# Reshaping a minibinder against a CHRD domain-containing protein

The starting design was a 79-residue helical minibinder lying across the strands and neighboring loops of a CHRD domain-containing protein.

Target sequence: MEAEIQEVPLHLEVDNVKAKQVLTFKAHLSGDQEVPPAETNATGQTNFKLSKDGMELEYKLIVANIENVRMAHIHVAPVGVNGGVVAWLYPDGPPPQTIPGRTDGILTQGTITAGDLVGDLEGGSLQDLVDLMTAGQTYVNVHTDQFPGGEIRGQISANNKK

Starting binder sequence: DEEENAEEATSAFLDKLFKYYNENDDPDEDDFEKFVKEVKKLIKKYLSDEELQEEMFKYFLEILEFLFFDFDDDDFFFQ

In silico complex, binder last:
Amino acid sequence: MEAEIQEVPLHLEVDNVKAKQVLTFKAHLSGDQEVPPAETNATGQTNFKLSKDGMELEYKLIVANIENVRMAHIHVAPVGVNGGVVAWLYPDGPPPQTIPGRTDGILTQGTITAGDLVGDLEGGSLQDLVDLMTAGQTYVNVHTDQFPGGEIRGQISANNKK
Amino acid sequence: DEEENAEEATSAFLDKLFKYYNENDDPDEDDFEKFVKEVKKLIKKYLSDEELQEEMFKYFLEILEFLFFDFDDDDFFFQ
């Protein structure tokens, strides 16, 4: 242990990022974020909110110009890497359910609890998922008949304003 | 063809909306109203049937409200 500790000014503003609460998250979905990139004009937007007691993660997912949506998930992986499914957004659980034809608008909304977690997070806590989302280690994507591995994808990040 | 142009314009508008929403940390009521005006212009440009115009406006309005309204709207029991 260092024996000579000088008085170090306390930086009261250093924790501004932590004071912005990690209760809300977002992702913008596009084809160029898929691995490999998907050539598509489809796009999407996903918003998340963690309840104040930390037991529920609400989600909203909107898409544009996308056809034959089969399913949508949260996956665990960093940018540029494909990872396993840890939660279902559409449908709210297996099996996949294809929406024939074009979708523009609200694809799904709902709530994820610890019991909804699958894959590597099965049996874990909702906080395990939230920690990964805060660390930028999760993404959302939407799977279609044309792109079964995913047509649009976006990395989840904390919302700086809320 | 007219229907294909409207679909492309719809998708371009939604992509613009999503990027704006994602890139701006504090979109407000003025932003919401500006997008409502853009939707009205889009609808009148590509659709002439008044019933279809009304249906498409309700559709876009639902999307705008879905994006711009906070998850926390149930905490206002102030009397």

All structures and binding effects described here were calculated, and none was measured.

On binder helix 1, F18 rested against target T43, G44, Q45, I62 and V63, with binder L14, Y21 and N22 making contacts to either side. On helix 3, F66 lay against target K60, I62, I106 and Q109. Salt bridges joined binder E7 to target R102 and binder D25 to target K26. Each variant was made from the working design, the best one up to that point, and compared with it.

## 1. F18→N + I63→Y

With F18→N + I63→Y, computed binding went down sharply, and both swaps were discarded. Binder F18 had covered the target strands around I62, and binder I63 had touched target G105. The variant could not be placed reliably, so its contacts are unknown. Lost nonpolar surface at 18 or added bulk at 63 could have been responsible.

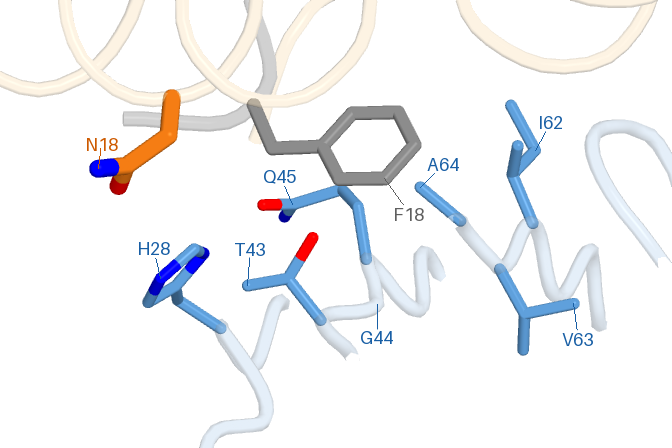
F18→N overlaid on the earlier pose near target T43, Q45 and I62, with the old side chain gray, the new one orange and target residues blue. These views use one predicted model apiece and draw its polar contacts as dashes; only those that persist from model to model count as bonds in the text.

## 2. N22→Y

The N22→Y variant was less likely to bind, by the model, and was set aside. At this helix 1 position, tyrosine kept asparagine's backbone hydrogen bond to target K26 and its packing on target H28. The contacts do not explain the decline.

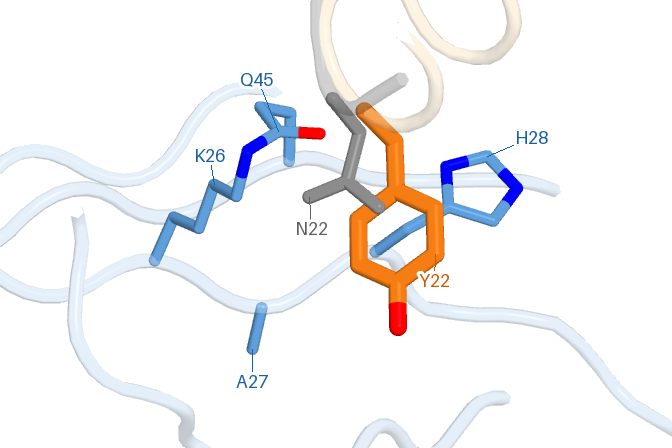
N22→Y beside target K26, H28 and Q45.

## 3. F18→Y

F18→Y was disfavored by the calculation, leaving the starting design in place. No dependable pose emerged. Tyrosine differs from phenylalanine only by a hydroxyl, which may have lacked room or a hydrogen-bond partner in the patch around target G44, I62 and V63.

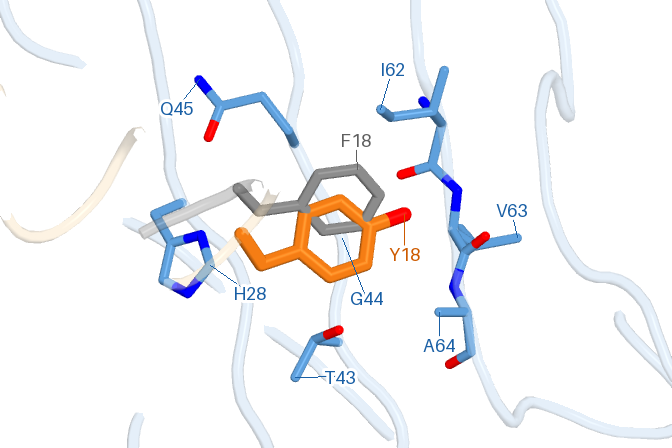
F18→Y with target G44, Q45, I62 and V63.

## 4. F18→M

F18→M improved the modelled interface and became the working design. Methionine retained the packing on target T43, G44, Q45 and I62, though not V63. Elsewhere, binder D15 gained a hydrogen bond to target T43, binder N22 reached target Q45, and binder I63 met target I106. A flexible nonpolar chain probably let the helices settle better than a rigid ring had.

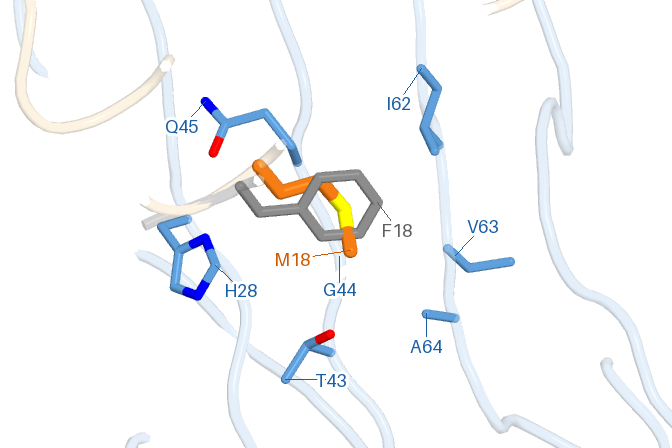
F18→M among target T43, G44, Q45 and I62.

## 5. F66→D

Computed binding went down with F66→D, so phenylalanine stayed. Aspartate formed a salt bridge with target K60 but gave up the ring's packing on target I62, I106 and Q109, and the binder shifted. The new charge pair apparently could not repay the loss of nonpolar contact.

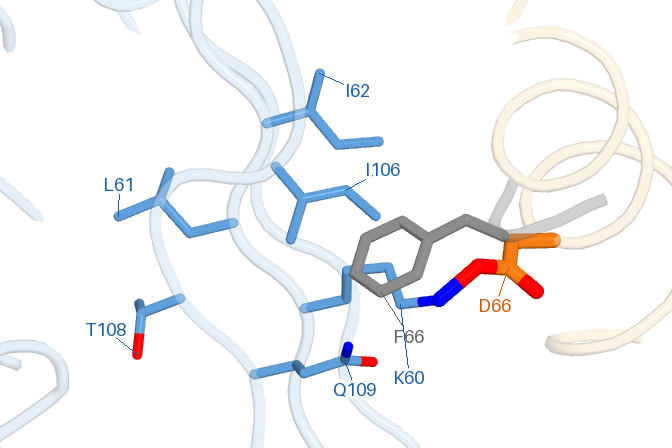
F66→D near target K60, I62, I106 and Q109.

## 6. Y59→K

Y59→K made the binder more likely to bind, by the model, and was carried forward. On helix 3, tyrosine had hydrogen-bonded to the backbone of target D104, whereas lysine held no lasting target contact. Helix 1 lost several hydrogen bonds but gained packing: binder T10 on target D104, binder L14 on target G105, and binder M18 on target H28. The benefit may therefore have been indirect, with removal of the ring letting helix 1 sit closer.

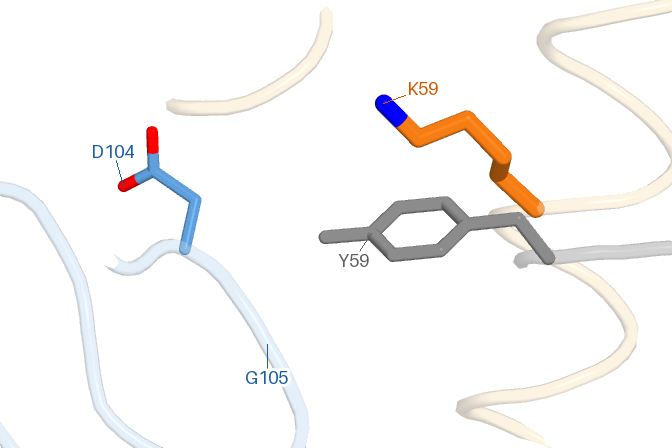
Y59→K beside target D104 and G105.

## 7. I63→D

The modelled interface deteriorated with I63→D, and the swap was dropped. Isoleucine on helix 3 had packed against target G105, while aspartate only grazed G105 and I106. A short, charged side chain seems poorly suited to this nonpolar stretch of loop.

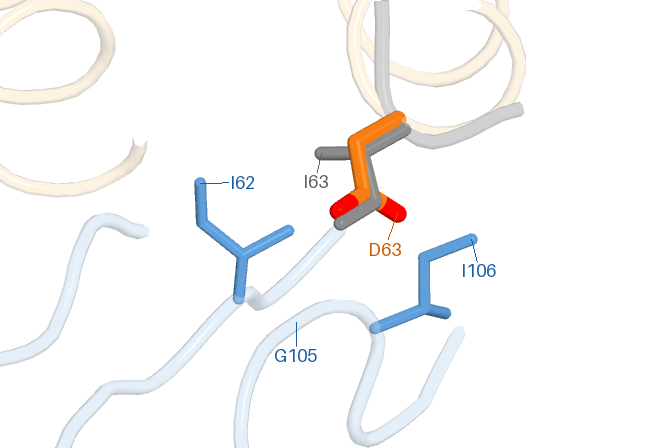
I63→D facing target G105 and I106.

## 8. F66→Y

The calculation disfavored F66→Y, and the working design was unchanged. Tyrosine kept the contacts with target K60, I106 and Q109 and added a hydrogen bond to Q109, but it left target I62. Accommodating the hydroxyl may have drawn the ring off that nonpolar partner.

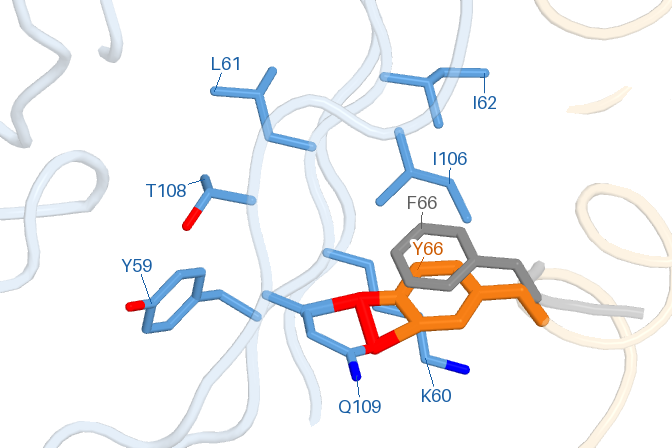
F66→Y with target K60, I62, I106 and Q109.

## 9. N22→H + D26→E

Together, N22→H + D26→E lowered computed binding, and neither was kept. In the binder loop, D26 had only brushed target N159. The longer glutamate packed on it, hydrogen-bonded to target T24 and formed a salt bridge with target K161. Histidine at binder position 22, however, largely lost asparagine's contact with target H28. That loss may have outweighed the gains, but the two effects could not be separated.

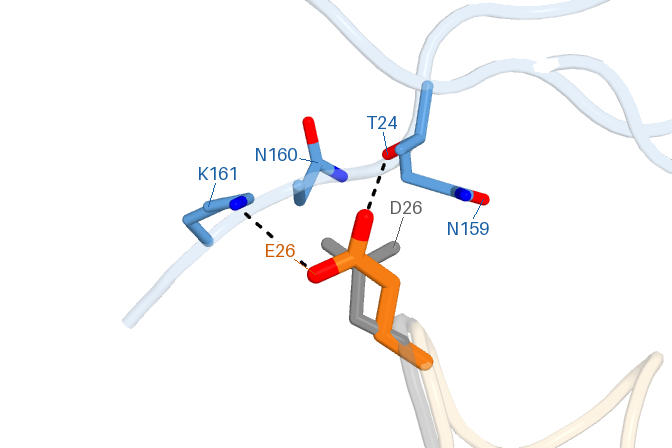
D26→E near target T24, N159 and K161.

## 10. M18→F

The reversion M18→F was strongly disfavored by the calculation, so methionine remained. Phenylalanine covered the central patch but missed target H28 and A64, which methionine now reached, and binder L14 came away from target G105. This supported the inference that flexibility helps at position 18.

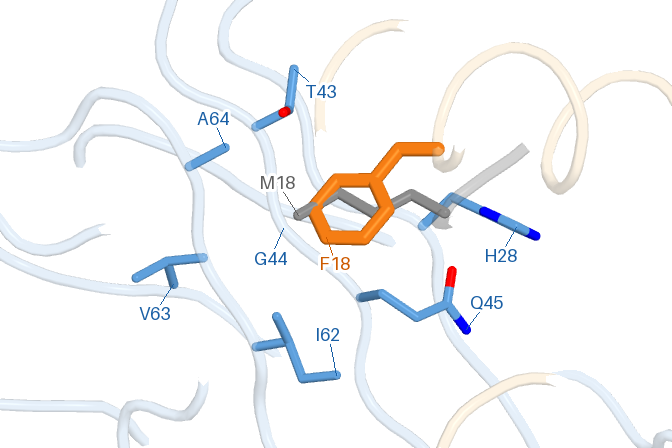
M18→F among target H28, Q45, I62 and A64.

## 11. F69→S

With F69→S, computed binding went up, and the swap entered the working design. Phenylalanine on helix 3 had engaged target K60 only through a backbone hydrogen bond. Serine also hydrogen-bonded to K60. A small polar residue plausibly suited the lysine's surroundings better than a ring with no target packing.

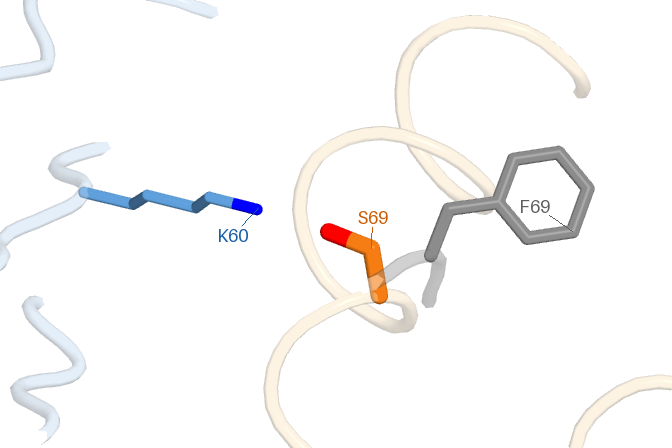
F69→S next to target K60.

## 12. L67→Y

The L67→Y variant was less likely to bind, by the model, and was not retained. Leucine on helix 3 had made only glancing contact with target N47 and I62. Tyrosine packed on target Q45, N47, K60 and I62 and hydrogen-bonded to the backbone from Q45 to N47. These richer contacts do not account for the result, and they show that added contacts need not improve a prediction.

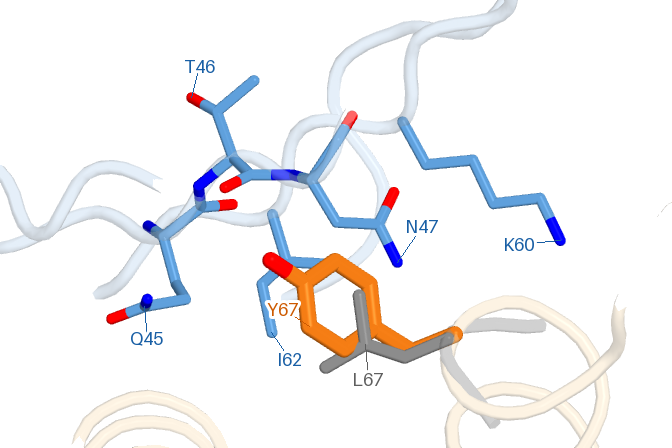
L67→Y against target Q45, N47, K60 and I62.

## 13. E7→D + M18→N

The modelled interface deteriorated greatly with E7→D + M18→N, and both were rejected. Either acid at binder position 7 scarcely reached target R102. Asparagine at 18 kept only target H28 and Q45 from methionine's broad footprint. The binder moved, and its D25 lost the salt bridge to target K26. The short polar residue at 18 was the likelier cause, though it was not tested alone.

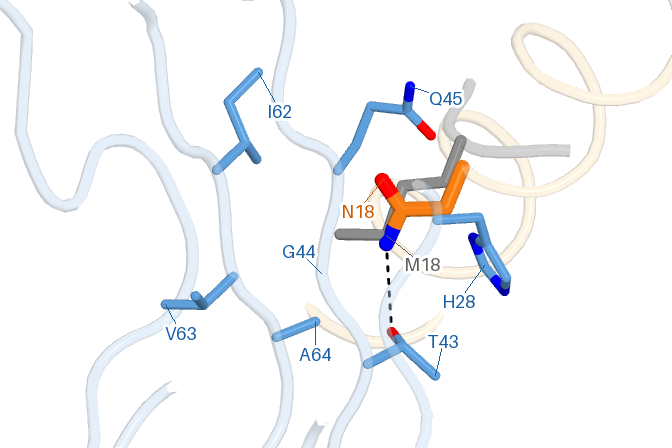
M18→N with target H28, Q45, I62 and V63.

## 14. Y21→F + D26→E

The calculation favored Y21→F + D26→E, and both joined the working design. On helix 1, phenylalanine kept tyrosine's packing on target Q45 but released target N47. Glutamate traded aspartate's hydrogen bond to target T24 for packing on target K161 and a hydrogen bond to the backbone of target K162. Binder D70 also engaged target K49, and binder I63 packed on target I106. A longer acid could suit the target's lysine-rich tail, but D26→E had also appeared in the disfavored variant 9, and neither swap can be credited alone.

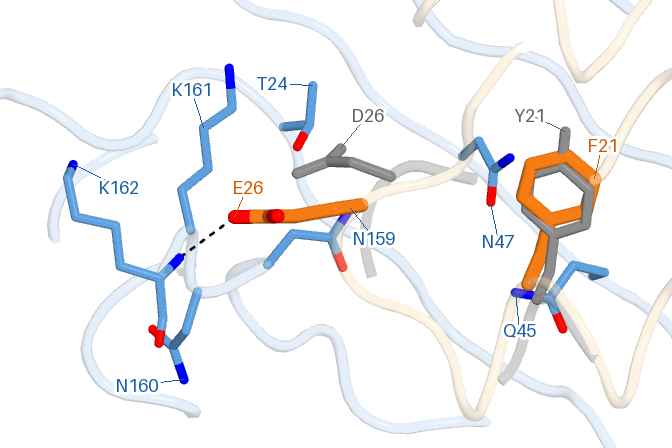
Y21→F + D26→E near target Q45, N47, K161 and K162.

## 15. F21→M + E62→K

Computed binding fell with F21→M + E62→K, and the pair was discarded. Methionine still packed on target Q45. On helix 3, glutamate had skimmed target I106, while lysine found no stable partner. The binder loop also loosened, as its D25 lost packing on target N160 and its E26 lost the bond to target K162. Either swap could have contributed.

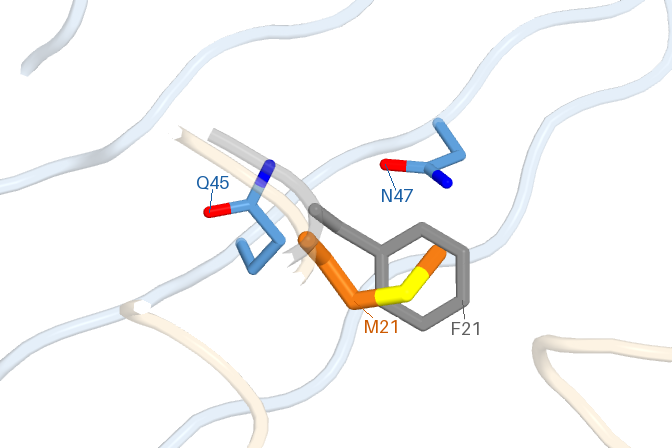
F21→M beside target Q45 and N47.

## 16. F66→Y

In this background, F66→Y made the binder far less likely to bind, by the model, so phenylalanine was retained. Tyrosine hydrogen-bonded to target Q109 and the backbone of target T108, but again left target I62. Binder D25 and E26 also lost hydrogen bonds to the target's tail. Both polar replacements at 66, aspartate and tyrosine, had given up I62, suggesting that this packing mattered more than their new bonds.

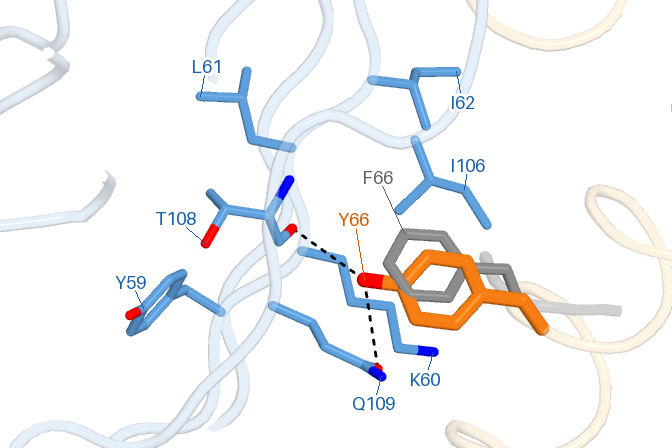
F66→Y near target I62, I106, T108 and Q109.

## 17. F21→M

On its own, F21→M lowered computed binding and was not adopted. Methionine kept the contact with target Q45 and added target N47, but binder E26 lost its bond to target K162 and binder D70 exchanged packing on target K49 for a salt bridge. The phenyl ring may have held the binder in a better position, so the flexibility that seemed useful at 18 did not transfer to 21.

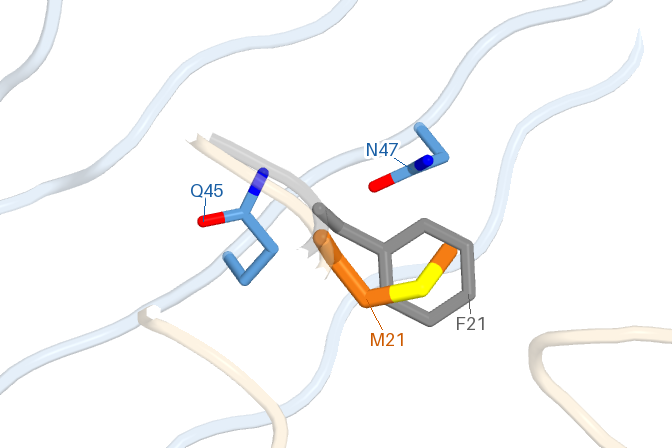
F21→M with target Q45 and N47.

## The resulting design

Variant 14 was the best overall, carrying F18→M + Y21→F + D26→E + Y59→K + F69→S. It was far more likely to bind than the starting design, by the model, and its interface was predicted with confidence.

Final binder sequence: DEEENAEEATSAFLDKLMKYFNENDEPDEDDFEKFVKEVKKLIKKYLSDEELQEEMFKKFLEILEFLFSDFDDDDFFFQ

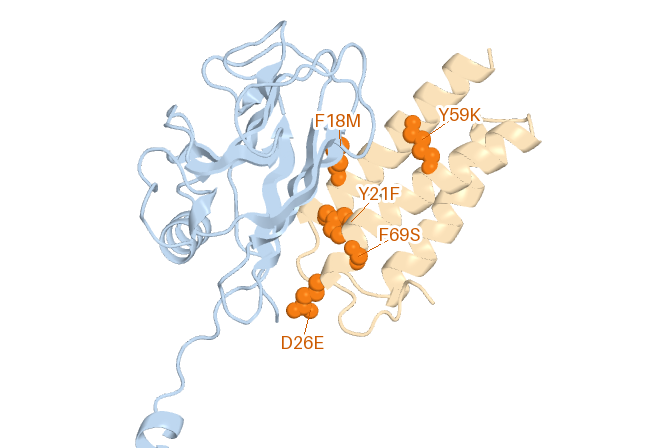
The final complex, with the target pale blue, the binder pale orange and the side chains that differ from the start as orange spheres.

## What the predictions favor at this target

The predictions favor two nonpolar anchors that share target I62. Binder position 18 did best with flexible methionine, spanning target H28, T43 to Q45, I62 and V63. Binder position 66 did best with phenylalanine, against target K60, I62, I106 and Q109. Around them, the calculation preferred phenylalanine to methionine at binder position 21, along with asparagine at 22, isoleucine at 63 and leucine at 67.

At the edges, it favored small, polar serine at binder position 69 beside target K60, and lysine over tyrosine at 59. In the final model, binder E7, D25 and D70 paired with target R102, K26 and K60, respectively, and binder E26 reached the target's tail, although the separate value of these acids was not established.

The changes to avoid, by these predictions, are aromatic rings and probably short polar residues at binder position 18, aspartate at 63 or 66, and tyrosine at 22, 66 or 67. A new hydrogen bond or salt bridge was a poor trade when it cost packing on target I62.